# Side-chain edits in a minibinder against an AIG2-like domain

The target is a gamma-glutamylcyclotransferase AIG2-like domain-containing protein from a candidate division KSB1 bacterium.

Target sequence: MLFTGDTKRNGILRPRQKNASPIETNFLFVYGLLMRGLERADFLNNPDKASFIGKAEAAGVLYDVGSFPGMIASQNGGVVYGELYELHDPEIFFETLDLIEGYWPDQPERSLSIRKIISVATASGPINAWAYLLNLPSEGLPQIPSGNFRAYQPVTGWLDE

Starting minibinder: MSEIEEAIANNIANYLAPEYPDVDVDEIREAIEKILDKFEMDADDMVENKEEIREEVKKILSQ

Backbone model:
């Protein structure tokens, strides 16, 4: 039975006002190091806490921020290719993930990224998902033209001694 | 130090940097790394103790 904004008489004890739009979806869209097989993937590789759903796509532009990509959502950009996860307890999960992604909810203007809900395309149609979006000026950052970080060869990868 | 711990340390340092305009952000990050090493903190410890990390950095960088 779903909770509503105005309480129905269903015996729920928790105050509804506390949940005013902090968590609006259980889905997370990832497009960078959190994707399967990449450097941060182990954070999501916990079947008690997150379930891999499938590949997904979002409208936007992907930038190379140095050691990781950043996405800016845009209907006029291109396509960003990523992966969709379902989080079993998003509020607890975001306590750590916000630090990993550099999002400070009480000071968003100081954050590396902003966590927002965006629409993503899946094999089953569009779905709303959380995503971390770049909050740095994008001028001068290289674009990742394919929108596909998994296939991207970073410029700095050639400078090993 | 794990990739996750590195990411968190970098993000805390960048978050604190405006409070220390005369300090290189890399010096702030190094102070955080010393704290993590001294107290053998993993990522869960960093999440639970981020205010304590901030206070220890303040002690190291400010007199």
């Amino acid at each position: 039975m779903l909770f509503t904004g105005d309480t129905k008489r269903n015996g729920i004890l928790r105050p509804r006002q506390k949940n005013a739009s902090p968590i609006e979806t259980n889905f997370l869209f990832v497009y960078g190091l959190l994707m399967r097989g990449l450097e941060r993937a182990d954070f999501l590789n916990n079947p008690d806490k997150a379930s891999f759903i499938g590949k997904a796509e979002a409208a936007g532009v992907l930038y190379d921020v140095g050691s990781f990509p950043g996405m800016i959502a845009s209907q006029n950009g291109g396509v960003v290719y990523g992966e969709l996860y379902e989080l079993h307890d998003p509020e607890i999960f975001f306590e750590t993930l916000d630090l990993i992604e550099g999002y400070w909810p009480d000071q968003p203007e100081r954050s590396l990224s902003i966590r927002k809900i965006i629409s993503v395309a899946t094999a089953s149609g569009p779905i709303n998902a959380w995503a971390y979006l770049l909050n740095l000026p994008s001028e001068g950052l290289p674009q990742i033209p394919s929108g596909n970080f998994r296939a991207y060869q970073p410029v700095t990868g050639w400078l090993d001694e | 130090m794990s990739e996750i711990e590195e990411a968190i340390a970098n993000n805390i340092a960048n978050y604190l940097a405006p409070e220390y305009p005369d300090v290189d952000v890399d010096e702030i990050r190094e102070a955080i790394e010393k704290i993590l090493d001294k107290f053998e903190m993993d990522a869960d410890d960093m999440v639970e103790n981020k205010e304590e990390i901030r206070e220890e950095v303040k002690k190291i960088l400010s007199q």

All structures here are predicted, and each binding outcome is computed from them rather than measured.

## Helix 1 and the target's arginines

The first mutant, Y15→F/E19→D, ranks better than the starting design and becomes the baseline. Both edits lie in binder helix 1. F15 keeps the tyrosine's contacts with target W104, Q107 and R110, including a backbone hydrogen bond to R110. Where E19 only grazed that arginine, the shorter D19 forms a salt bridge, and binder A7 also meets target I100. The new charge pair is a plausible source of the gain, though the edits are not tested separately.

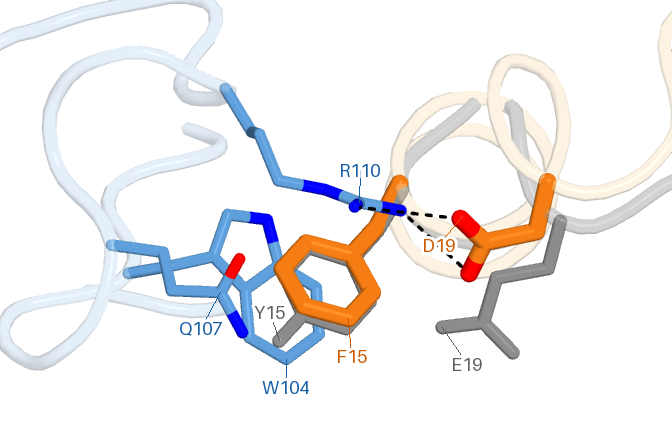
Y15→F/E19→D beside target W104, Q107 and R110, with old side chains in gray, new ones in orange and target residues in blue. Only one of the repeated predictions is pictured each time, with dashes for its possible hydrogen bonds; the description keeps to bonds found in a majority of the models.

L16→V/D19→Q is predicted to destabilize the complex. Neutral glutamine gives up the salt bridge to target R110, and valine loses the faint touch L16 had with the same residue. Binder A7 also leaves target I100.

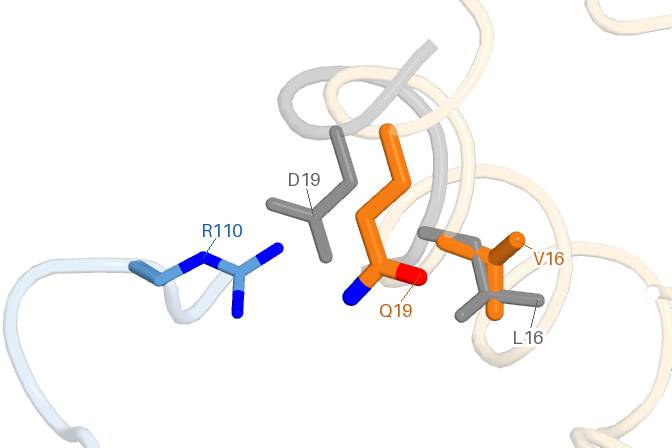
L16→V/D19→Q near target R110.

With E3→R/D19→L, the design ranks far worse. E3, at the start of helix 1, pairs with target R40 while lying close to the like charge of target E39. Arginine switches partners and bridges to E39, but leucine offers target R110 nothing. Two salt bridges are thus exchanged for one.

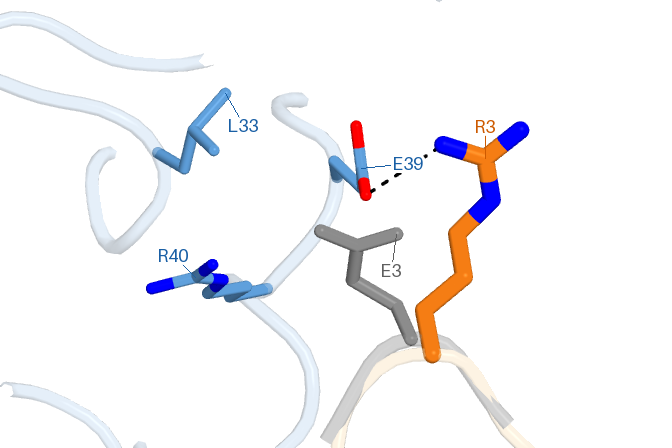
E3→R with target L33, E39 and R40.

## Where helices 1 and 3 meet the target

The mutant I4→E/R54→M ranks worse. Binder I4 rests against target R40 and I100, whereas glutamate lies against F43 and I100, nonpolar neighbors that probably compensate poorly for its lost hydration. In helix 3, methionine preserves the contact R54 made with target W104, although without the positive charge.

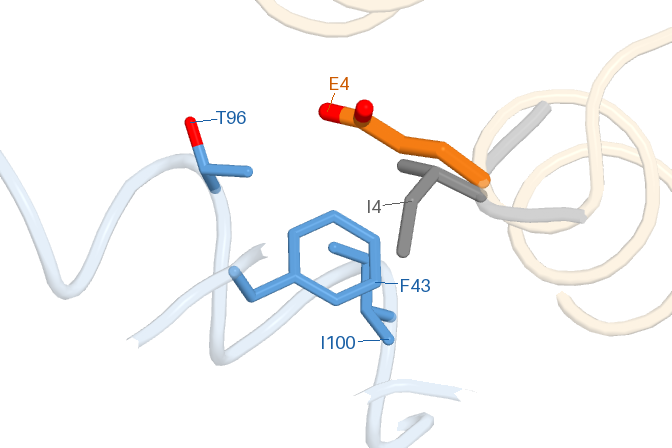
I4→E with target F43, T96 and I100, the old binder laid onto the new pose.

Predicted stability falls with E3→L/K50→N. Leucine still touches target E39 but cannot maintain the salt bridge to R40. In helix 3, N50 keeps the lysine's contact with target L99 and adds one with W104. Removing the like charge beside E39 apparently does not make up for what this pair of edits costs.

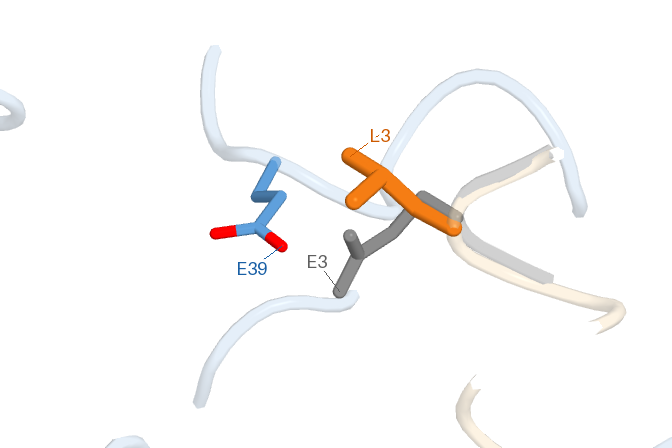
E3→L beside target E39, the old binder laid onto the new pose.

P18→F/D19→I ranks far worse, and the model cannot place the binder reliably. In the baseline, P18 brushes target R110 and D19 pairs with its charge. Two bulky hydrophobic groups remove that pairing and may also alter the end of helix 1, but there are no dependable new contacts to interpret.

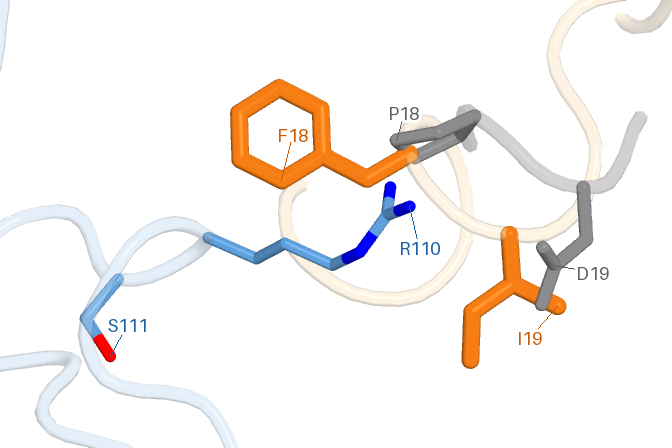
P18→F/D19→I near target R110 and S111.

A large destabilization is predicted for I8→E/L16→M. Binder I8 normally sits against target L99 and I100. The mutant docks differently, with E8 hydrogen-bonded to the side chain and backbone of target S67, and M16 making no lasting contact. This suggests that the original hydrophobic patch does not readily accept a carboxylate.

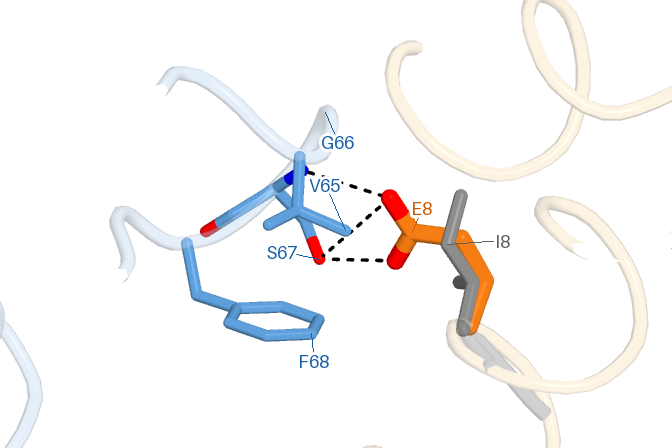
I8→E with target V65, G66, S67 and F68, the old binder laid onto the new pose.

F15→Y/V47→F leaves the ranking essentially unchanged, and the baseline stays. Tyrosine reproduces the contacts of F15. In helix 3, the larger F47 keeps target T96 and L99 and exchanges E95 for I100, while binder A7 and I8 lose touch with I100. The ring may simply take over surface that helix 1 had covered.

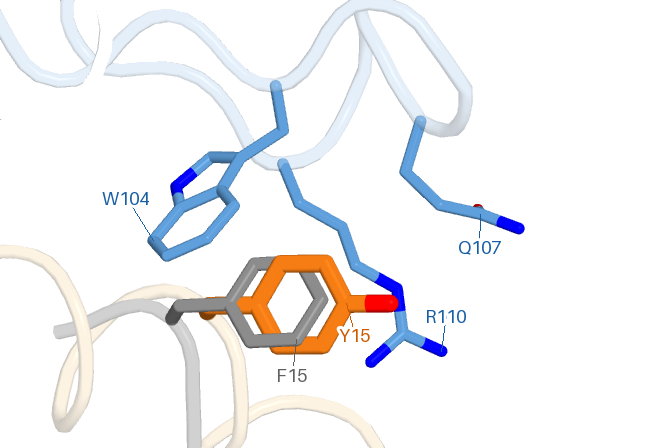
F15→Y against target W104, Q107 and R110.

## The target surface from L99 to W104

The mutant I8→V/N11→L ranks far worse and has no trustworthy docking geometry. In the baseline, binder N11 lies against target G102 and hydrogen-bonds to the backbone of L99 and I100. Leucine is similar in size but has no amide to make those bonds, while valine shortens the hydrophobic side chain at position 8. Either loss could matter.

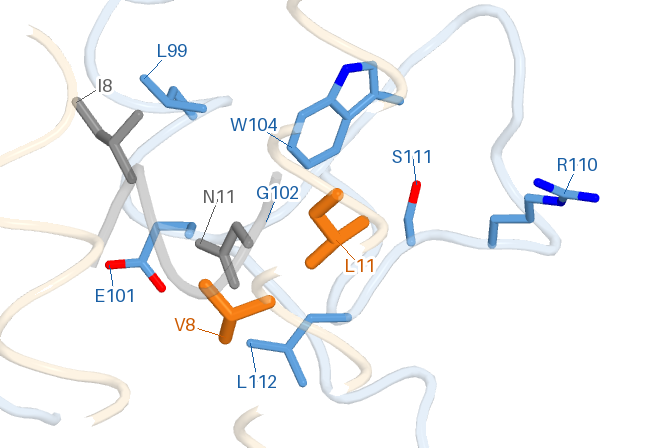
I8→V/N11→L with target L99, G102, W104 and nearby residues.

N11→R/L16→R is predicted to destabilize the complex greatly. R11 retains a backbone hydrogen bond to target I100 but loses the one to L99, reaching toward F68, L112 and the positive R40. R16 adds another like charge beside target R110. The binder shifts, and its I12 leaves target W104. Both extra length and repulsion probably contribute.

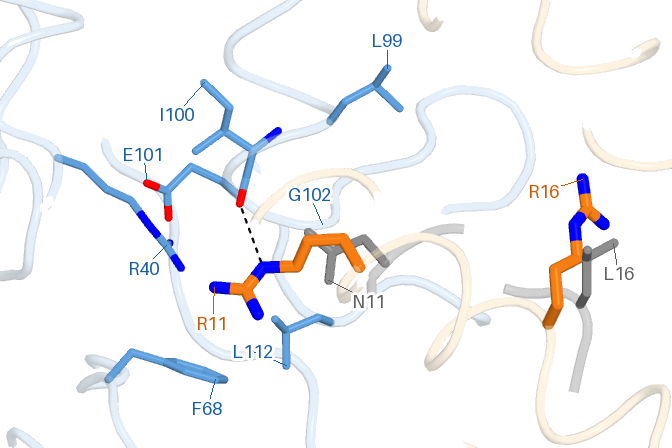
N11→R/L16→R with target R40, F68, I100, G102 and L112.

I4→F/V47→F ranks worse. F4 adds target F43 to the R40 and I100 contacts of isoleucine, but F47 touches only T96 and L99, and binder A7 loses I100. Since F47 was tolerated alongside Y15, suspicion falls on F4 or on the two rings together.

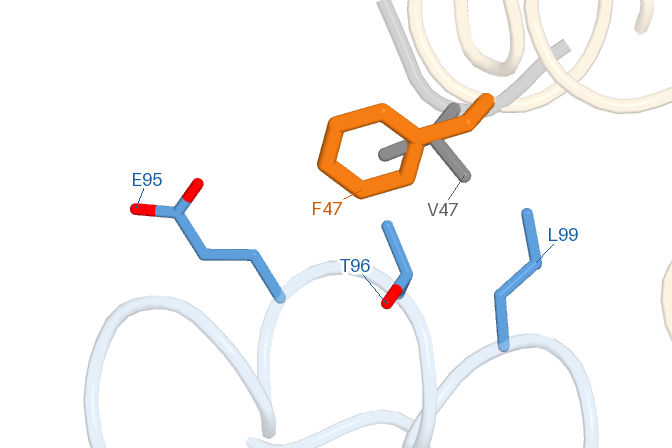
V47→F beside target E95, T96 and L99.

The ranking drops sharply for I4→Y/K50→W. Y4 keeps the isoleucine's partners and both contacts target F43 and hydrogen-bonds to its backbone. W50 leaves target L99 for W104, which gains contact with binder N11 but loses I12. The large rings may disturb the surrounding fit more than their new interactions repay.

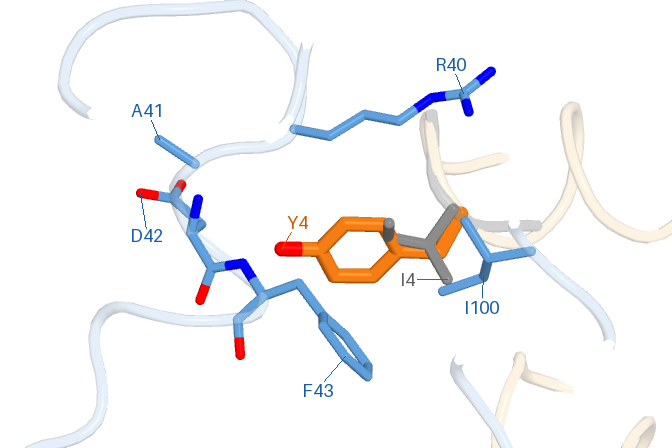
I4→Y with target R40, F43 and I100, the old binder laid onto the new pose.

N11→K/D19→E ranks far worse, with the binder's position left uncertain. Lysine replaces the compact amide that bonded to the target backbone with a long, charged chain. Glutamate keeps the charge at position 19, but it hardly reached target R110 in the starting design, so even this conservative edit may cost a salt bridge.

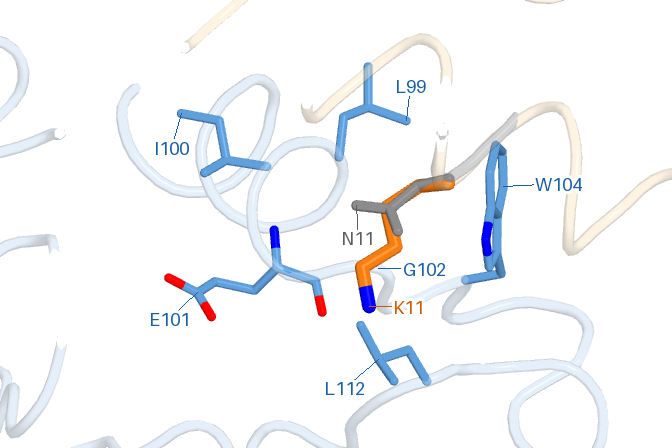
N11→K, laid onto the baseline pose, with target L99, I100, G102 and W104.

For N11→E/D19→A, the prediction is a strongly destabilized complex, with no reliable binding mode. A carboxylate cannot donate hydrogen bonds to the backbone carbonyls of target L99 and I100, and alanine cannot pair with R110. Two polar anchors are removed at once, so their shares of the loss are unknown.

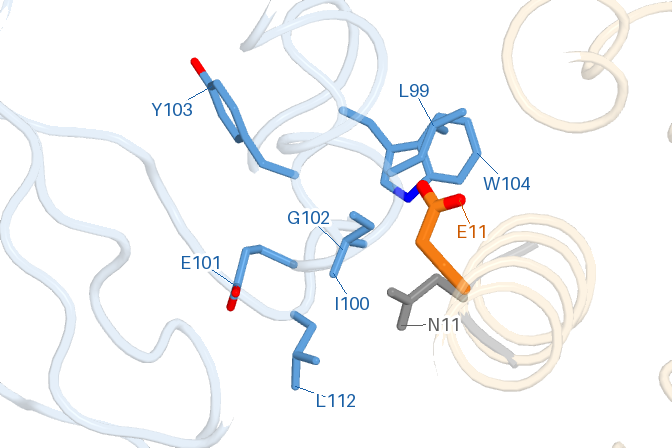
N11→E, laid onto the baseline pose, with target L99, I100, G102 and Y103.

I4→F/I8→W also ranks far worse, and no convincing arrangement emerges. The two isoleucines sit a helical turn apart and share target I100 as a partner. Aromatic rings preserve their hydrophobic character but are probably too bulky to lie together on this surface.

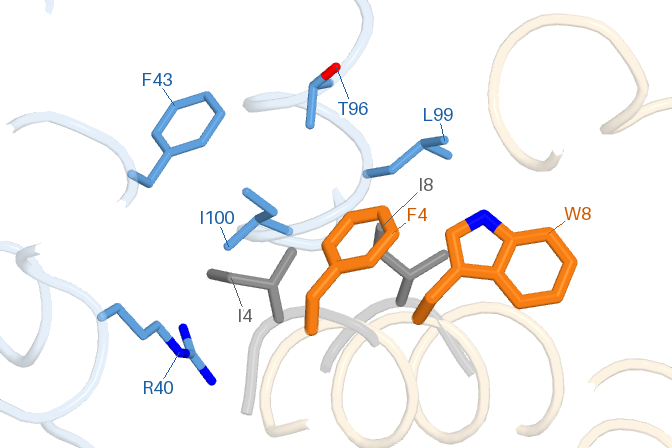
I4→F/I8→W, laid onto the baseline pose, with target R40, F43, L99 and I100.

## The aromatic contact and its surroundings

E3→R/F15→Y is predicted to destabilize the complex. Y15 makes the same contacts as F15 with target W104, Q107 and R110. R3 loses the salt bridge to target R40 and this time touches E39 without pairing with it. The contacts make the charge reversal the likelier cause.

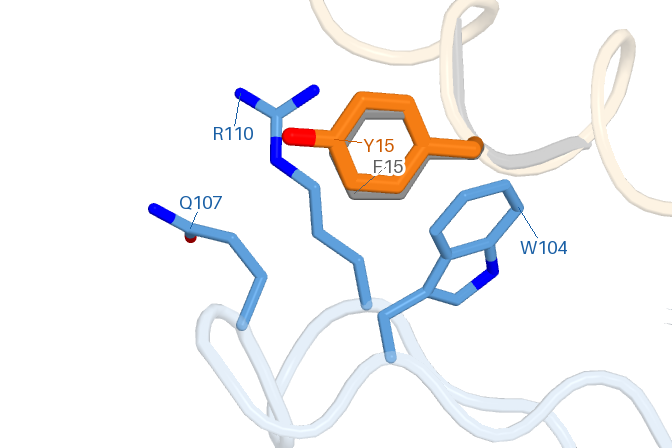
F15→Y with target W104, Q107 and R110.

F15→Y/V47→A ranks better, and both edits enter the baseline. Position 15 again keeps its partners. Alanine touches only target T96, giving up E95 and L99, but binder D44 now hydrogen-bonds to T96 and binder I4 reaches target F43. Because F15→Y/V47→F brought no gain, the comparison favors alanine over phenylalanine at position 47. The small side chain may let helix 3 settle more comfortably.

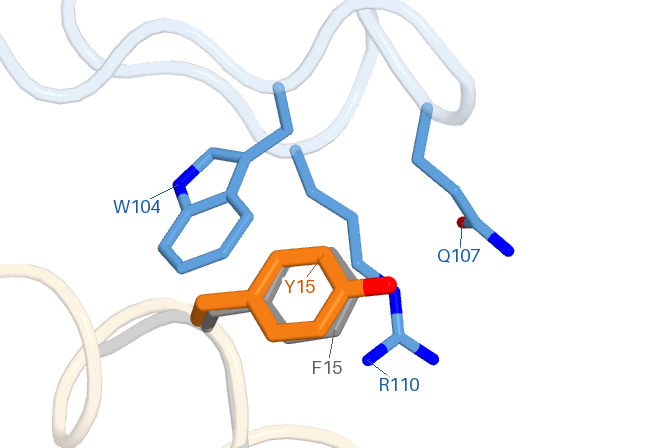
F15→Y beside target W104, Q107 and R110, the old binder laid onto the new pose.

Against this new baseline, E3→R/N11→K ranks far worse. R3 forfeits the salt bridge to target R40. K11 behaves much like the earlier R11, keeping the backbone bond to target I100, losing that to L99 and approaching R40 with a like charge. Again the binder shifts and its I12 separates from target W104.

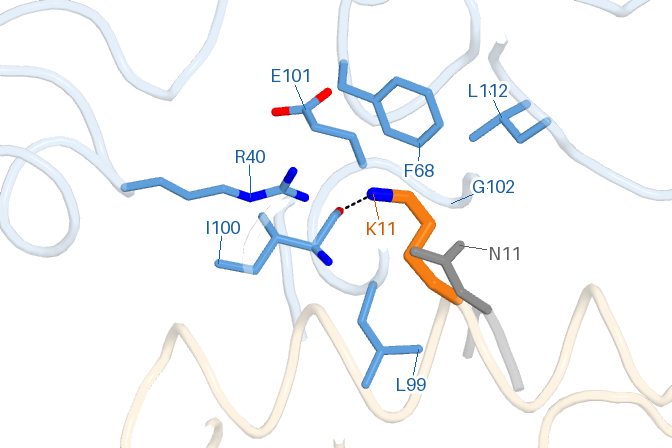
N11→K with target R40, F68, I100, G102 and L112.

I12→L/L36→V is predicted to stabilize the complex and is carried forward. L12, in helix 1, lies against target W104 just as isoleucine did. Position 36, in helix 2, has no persistent target contact with either side chain. Subtle changes in fit or in the binder's own packing are possible, but the contacts do not explain the gain.

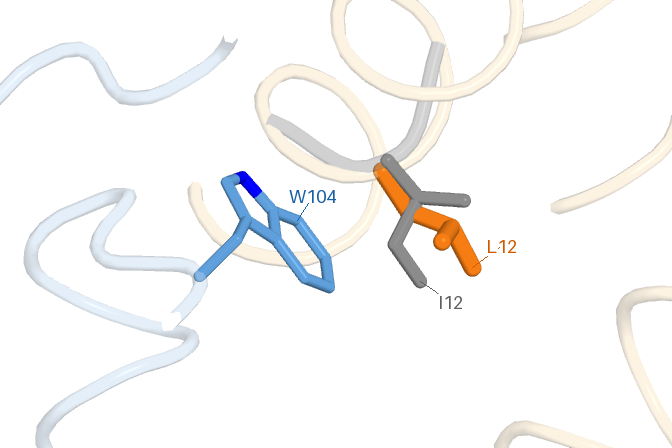
I12→L against target W104.

## What the target asks of a binder

This last mutant is the best design overall and ranks far better than the start, with a confidently predicted interface. Its net edits are I12→L/E19→D/L36→V/V47→A, since position 15 has returned to tyrosine.

Final minibinder: MSEIEEAIANNLANYLAPDYPDVDVDEIREAIEKIVDKFEMDADDMAENKEEIREEVKKILSQ

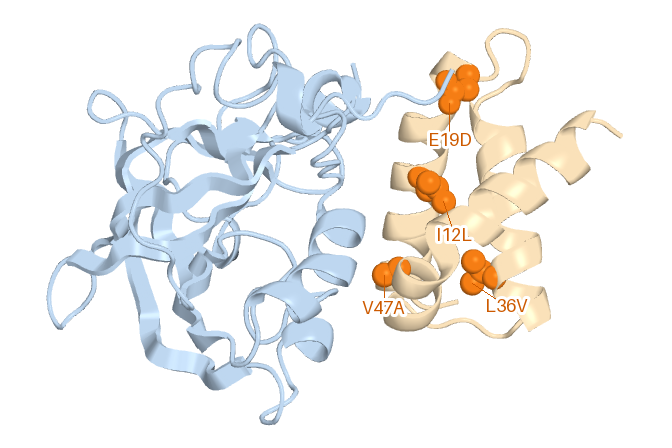
The final complex, with the target in pale blue, the binder in pale orange and side chains that differ from the start as orange spheres.

The predictions favor an interface carried mainly by binder helix 1. Isoleucines at positions 4 and 8 cover the patch formed by target F43, L99 and I100. Asparagine at 11 bonds to the backbone of target L99 and I100, and every mutant replacing it ranks far worse, though each carries a second edit. Leucine at 12 and either tyrosine or phenylalanine at 15 meet target W104. Acidic side chains flank this center, with E3 paired to target R40 and the short D19 to target R110, which binder P18 also contacts.

On helix 3, the favored design has a small alanine at 47 beside target T96. That accompanies a hydrogen bond from binder D44 to T96 and, in the final model, a salt bridge from D44 to target K49. Binder K50 rests against target L99.

The predictions argue against charges or large rings at binder positions 4 and 8, against replacing N11, and against removing either flanking acid or placing positive charges near the target's arginines. Because the edits come in pairs, these are patterns across mutants rather than isolated effects. Together they favor compact hydrophobic groups and well-placed polar partners over added bulk.